Biochemist: How does the starting nanobody sit on our target, the tRNA-binding domain of Enterococcus faecalis methionine–tRNA ligase?

Target: DFDKVELKVAEVIDCKKVKGADKLLQFRLDAGDENHRQILSGIAEFYPDPAALIGKKVVIVANLKPRKMRGQISQGMILSAESPEGKLQIVEAPKEMPNGAGIA

Nanobody: QVKLQESGGGLVQPGGSLRLSCASSVPVSSFIDIGWYRQAPGKQRELVAGIFFHSFLDYADSVKGRFTISRDDAKNTVFLQMNSLTTEDTAVYYCNAESIARRRIYEYWGQGTQVTVSS

Structural biologist: All structures and binding effects here come from computer models, not measurements. Numbering runs sequentially along each chain. In CDR1, I32 rests on target M77 and D33 pairs with target R67. CDR2 brings F52 and F53 against target M69, and F56 and D58 against target R70. CDR3 residues 103–105 lie along target F2, V5, N63 and L64.

Biochemist: What do the nanobody substitutions F52A, S55N and R103G do?

Structural biologist: They are predicted to be beneficial, and this mutant becomes the running best, on which the next is built. Binder A52 only grazes target M69, N55 makes no lasting contact, and G103 keeps the backbone hydrogen bond to target V5. Binder F53 loses some packing, but H54 gains target I43 and L88, and E107 bonds to target D1's backbone. The loops may settle better, though no single substitution can be credited.

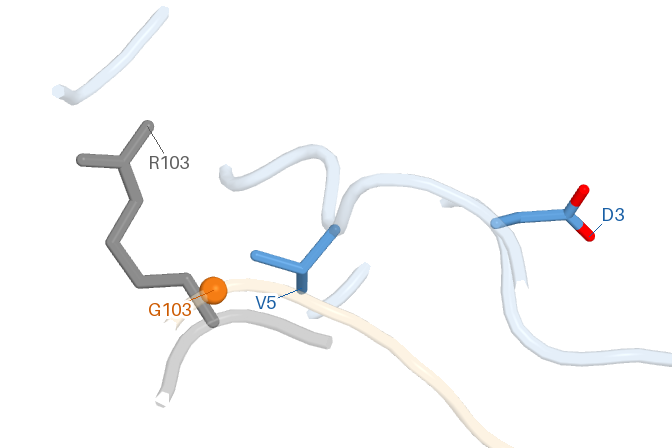
R103G near target D3 and V5, with the old side chain gray, the new orange and target residues blue. Only one of the repeated predictions is pictured each time, with dashes for its possible hydrogen bonds; the discussion ignores those that don't recur across predictions.

Biochemist: And R104T with Y106I?

Structural biologist: The modelled interaction gets much weaker. Binder R104 and Y106 both lean on target F2, which shorter, branched side chains may cover poorly. The mutant cannot be placed reliably, so its contacts are unknown.

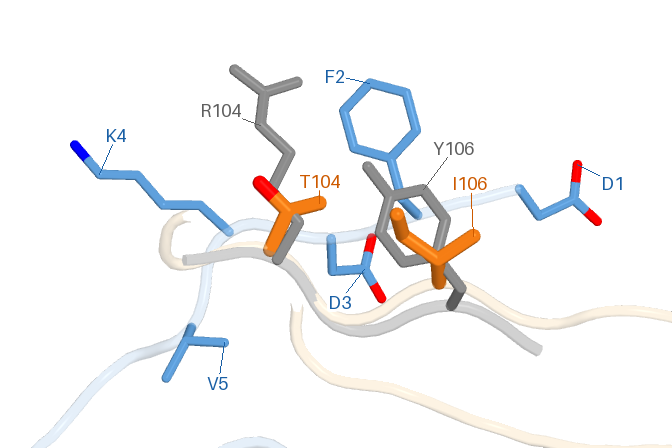
R104T and Y106I beside target residues D1 to V5.

Biochemist: What about G103A, R104N and I105D?

Structural biologist: That is predicted to be strongly deleterious, leaving no dependable pose. Binder I105 nestles against target V5, N63 and L64, and a carboxylate probably suits that largely nonpolar patch badly, though the other substitutions may contribute.

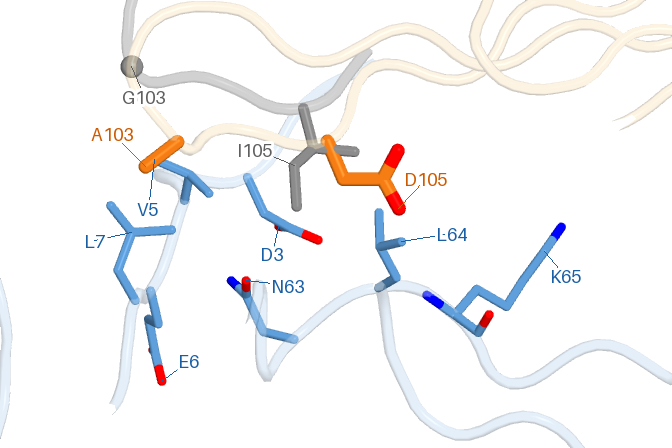
I105D and G103A, overlaid on the earlier pose, near target V5, N63 and L64.

Biochemist: How do I32V, G103E and R104E fare?

Structural biologist: Predicted binding falls steeply, and the placement is uncertain. Valine shortens a side chain touching target L64 and M77, while the two glutamates might be repelled by target D3.

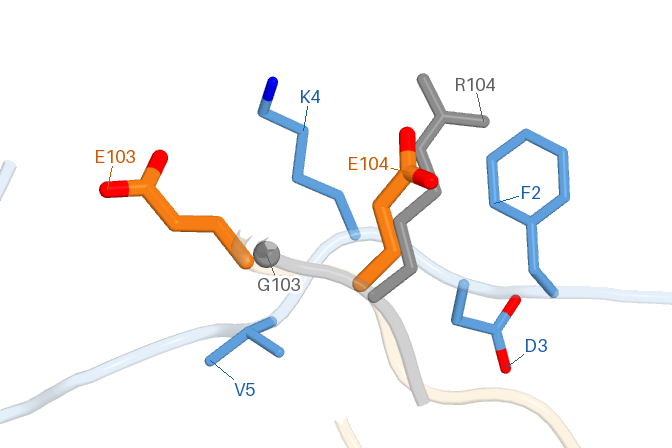
G103E and R104E alongside target F2, D3, K4 and V5.

Biochemist: What does D33R do alone?

Structural biologist: The modelled interaction gets stronger, so R33 joins the running best. Surprisingly, a salt bridge with target R67 gives way to packing between like charges. However, binder Y37 gains a hydrogen bond and E107 a salt bridge to that target arginine, and the backbone of binder L57 bonds to target R70. These gains plausibly outweigh the repulsion.

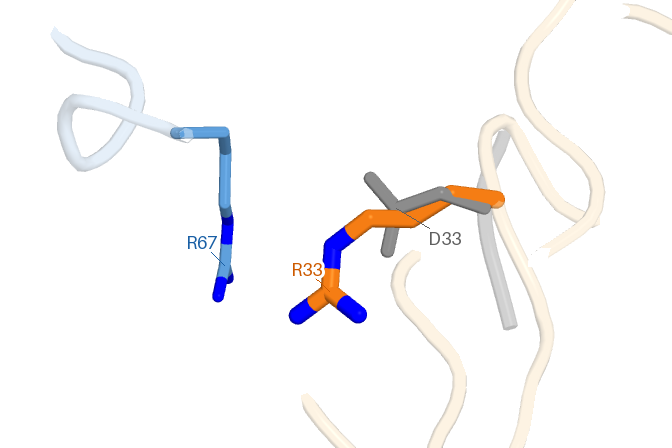
D33R next to target R67.

Biochemist: And D58N?

Structural biologist: It is predicted to be highly deleterious. Binder D58 lies against target M69 and R70, engaging both the arginine's charge and its backbone. Asparagine is similar in shape yet yields no convincing complex, suggesting that the carboxylate matters.

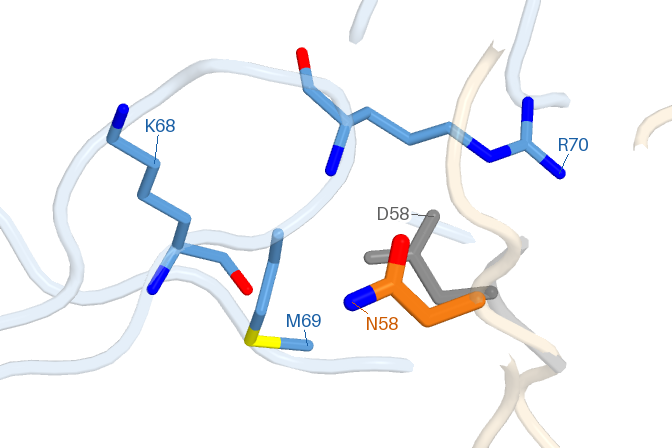
D58N, superimposed on the earlier pose, with target K68, M69 and R70.

Biochemist: Suppose we combine I105K and E107Q?

Structural biologist: The modelled interaction weakens sharply, with no trustworthy arrangement. Lysine would bring charge to the patch around target V5 and L64, and glutamine cannot preserve binder E107's salt bridges to target K65 and R67. Either could be responsible.

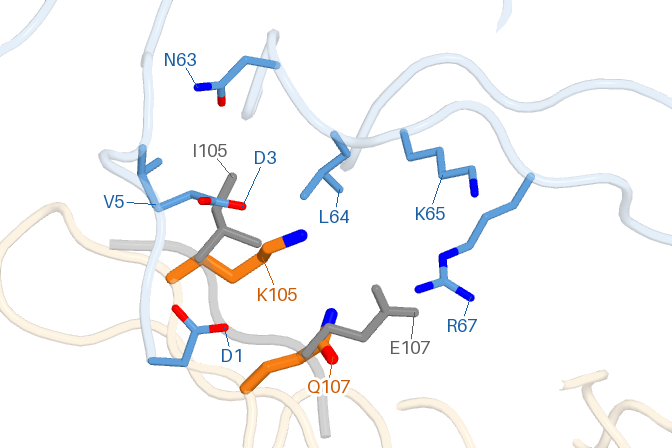
I105K and E107Q with target V5, L64, K65 and R67.

Biochemist: What happens with R104S, I105L and Y106G?

Structural biologist: This mutant is predicted to be deleterious. Binder L105 retains isoleucine's contacts, but S104 and G106 give up packing against target F2. Binder Y108 now reaches that ring, apparently without making up the loss.

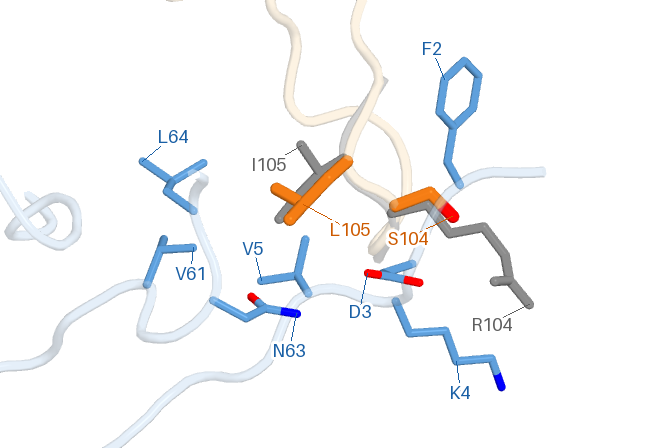
I105L and R104S near target F2, V5, N63 and L64.

Biochemist: And I100A with Y106F?

Structural biologist: A much weaker interaction is predicted, with unresolved geometry. Alanine removes most of the side chain touching target V61, while phenylalanine removes the hydroxyl from the ring against target F2. Lost hydrophobic packing is plausible, but the effects cannot be separated.

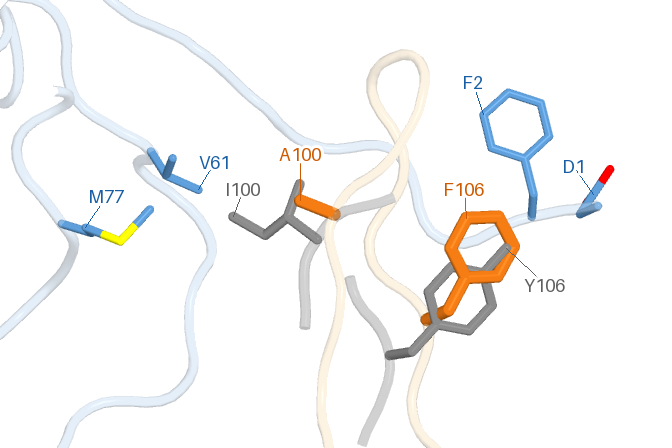
I100A and Y106F with target F2, V61 and M77.

Biochemist: What about F53L, F56D and G103S?

Structural biologist: They are predicted to be strongly deleterious. Binder L53 gains packing on target M77, and S103 keeps its backbone bond. Binder D56 forms a salt bridge with target R70 but loses the ring's packing there and on target M69, while binder H54 leaves target L88. The new charge pair seems a poor trade for nonpolar contact.

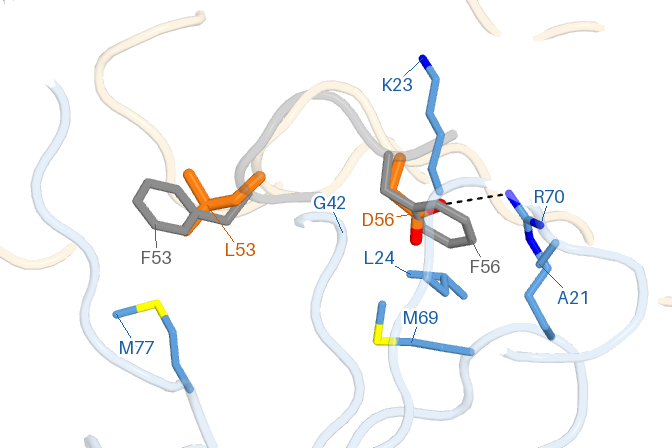
F56D and F53L among target L24, M69, R70 and M77.

Biochemist: How does R33S with I105L compare?

Structural biologist: The modelled interaction gets weaker. Binder S33 hydrogen-bonds to target R67, but binder Y37 and E107 both lose their links to it, which may be the cost. Target V61 gains binder L105 as a neighbour but loses binder I100.

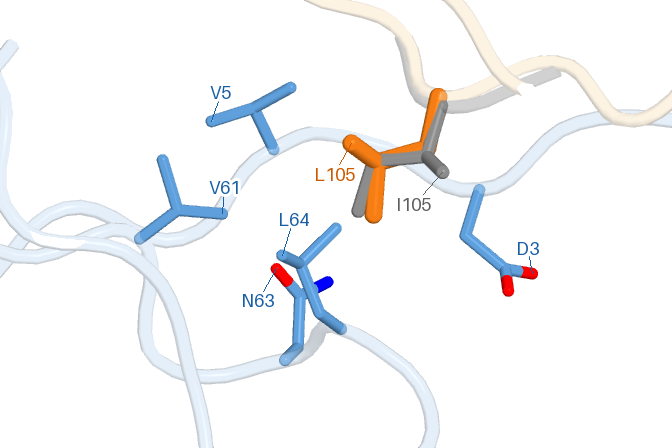
I105L beside target V5, V61, N63 and L64.

Biochemist: What is the effect of I32P, R33S and H54Y?

Structural biologist: The combination is predicted to be highly deleterious, and its position on the target is unclear. Proline could distort CDR1 where binder I32 meets target L64 and M77, and serine lacks arginine's reach along target R67. Tyrosine might also be too bulky where binder H54 rests on target I43 and L88. None can be singled out.

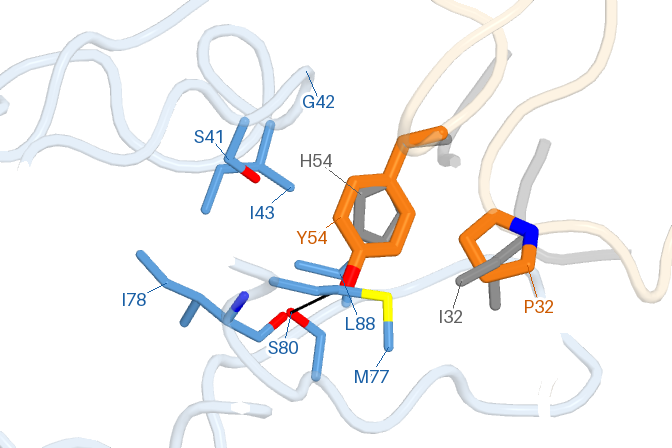
H54Y and I32P near target I43, M77 and L88.

Biochemist: And R33S by itself?

Structural biologist: It is predicted to be deleterious alone too. Serine only brushes target R67, and binder E107 again loses its salt bridge to that residue. Arginine at binder position 33 may therefore help partly by organizing its neighbours.

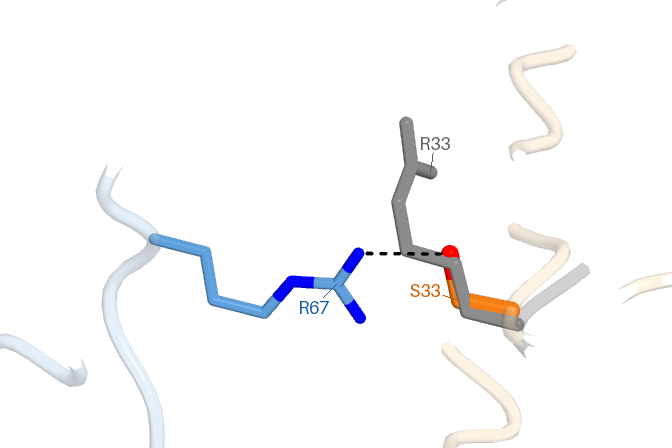
R33S next to target R67.

Biochemist: What do F53P and S99A do?

Structural biologist: The pair is predicted to be beneficial and enters the running best. Binder P53 skims target M77 just as phenylalanine does, and binder position 99 still has no persistent partner. The contacts do not explain the gain, although proline might stiffen CDR2 usefully.

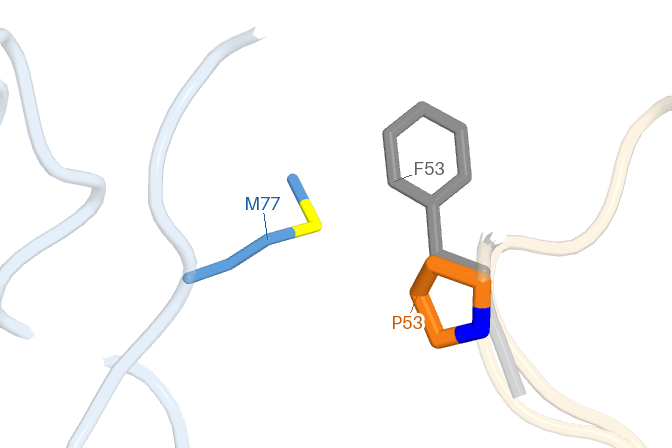
F53P near target M77.

Biochemist: What comes of D58M with I105V?

Structural biologist: The modelled interaction gets far weaker. Binder M58 still touches target M69 but loses the packing and backbone hydrogen bond with target R70. Binder V105 keeps its backbone bond to target D3 yet no longer reaches target N63. Both losses could matter.

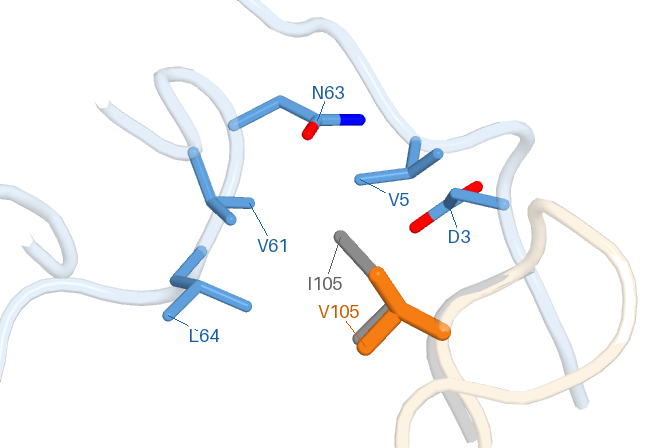
I105V with target D3, V5, N63 and L64.

Biochemist: And R33Y, D58R and R104Y together?

Structural biologist: They are predicted to be severely deleterious, and no clear binding mode emerges. Binder R58 would confront target R70 with a like charge, while the tyrosines replace arginines lying against target R67, F2 and D3. Any of these might disrupt the fit.

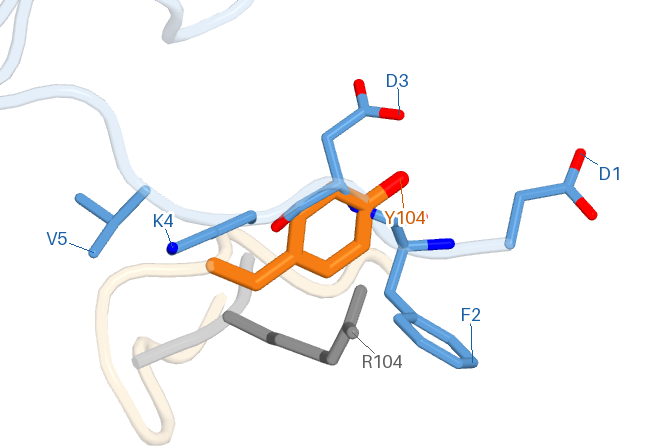
R104Y, placed on the earlier pose, beside target residues D1 to V5.

Biochemist: How about N96I, I105T and Y106A?

Structural biologist: The modelled interaction weakens greatly. Binder T105 adds a hydrogen bond to target D3's backbone but stops packing against target V5, N63 and L64, probably an unfavourable exchange. Binder A106 still meets target F2, with a much smaller side chain, and binder position 96 remains without a steady contact.

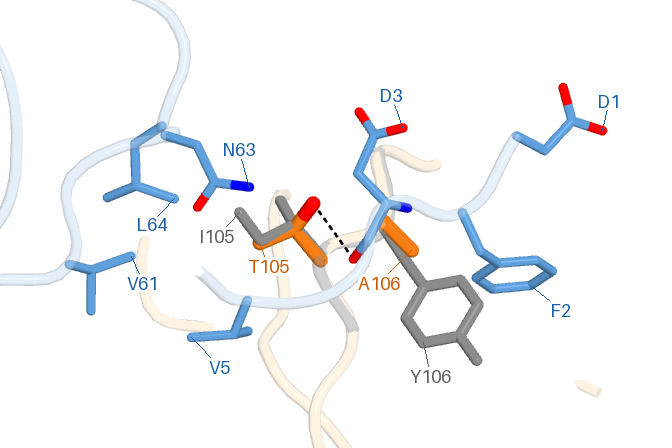
I105T and Y106A near target F2, D3, V5 and L64.

Biochemist: Which design comes out best overall?

Structural biologist: The one carrying D33R, F52A, F53P, S55N, S99A and R103G, whose predicted interaction is far stronger than the starting design's.

Its sequence: QVKLQESGGGLVQPGGSLRLSCASSVPVSSFIRIGWYRQAPGKQRELVAGIAPHNFLDYADSVKGRFTISRDDAKNTVFLQMNSLTTEDTAVYYCNAEAIARGRIYEYWGQGTQVTVSS

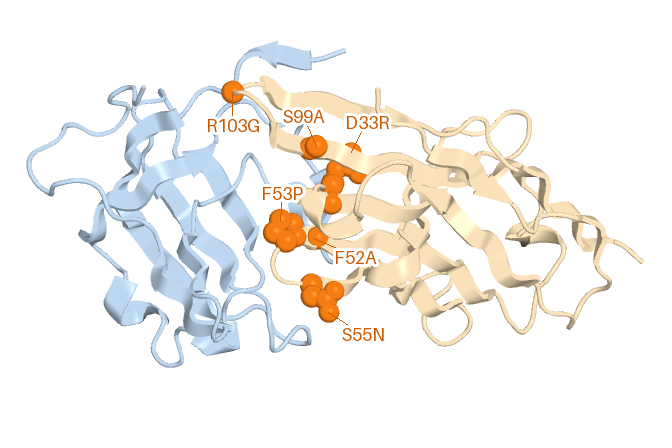
The final complex, with the target pale blue, the binder pale orange and side chains that differ from the start as orange spheres.

Biochemist: So what does this target want from a binder?

Structural biologist: The predictions favor a CDR3 whose backbone pairs with target D3 and V5, with hydrophobic I105 against target V5, N63 and L64. Around it, binder I100 covers target V61, the large R104 and Y106 cover target F2, and acidic E107 and E98 meet target K65 and R67, respectively.

In CDR2, they favor H54 against target I43 and L88, aromatic F56 against target L24, M69 and R70, and a carboxylate at 58 beside target R70. In CDR1, I32 covers target L64 and M77, and arginine at 33 outperforms aspartate and serine despite facing target R67.

They disfavor neutralizing binder D58, putting polar residues at binder 56 or 105, and trimming the side chains around target F2 and V61. Only positions 33 and 58 are tested singly, so the other preferences are inferences from combined substitutions.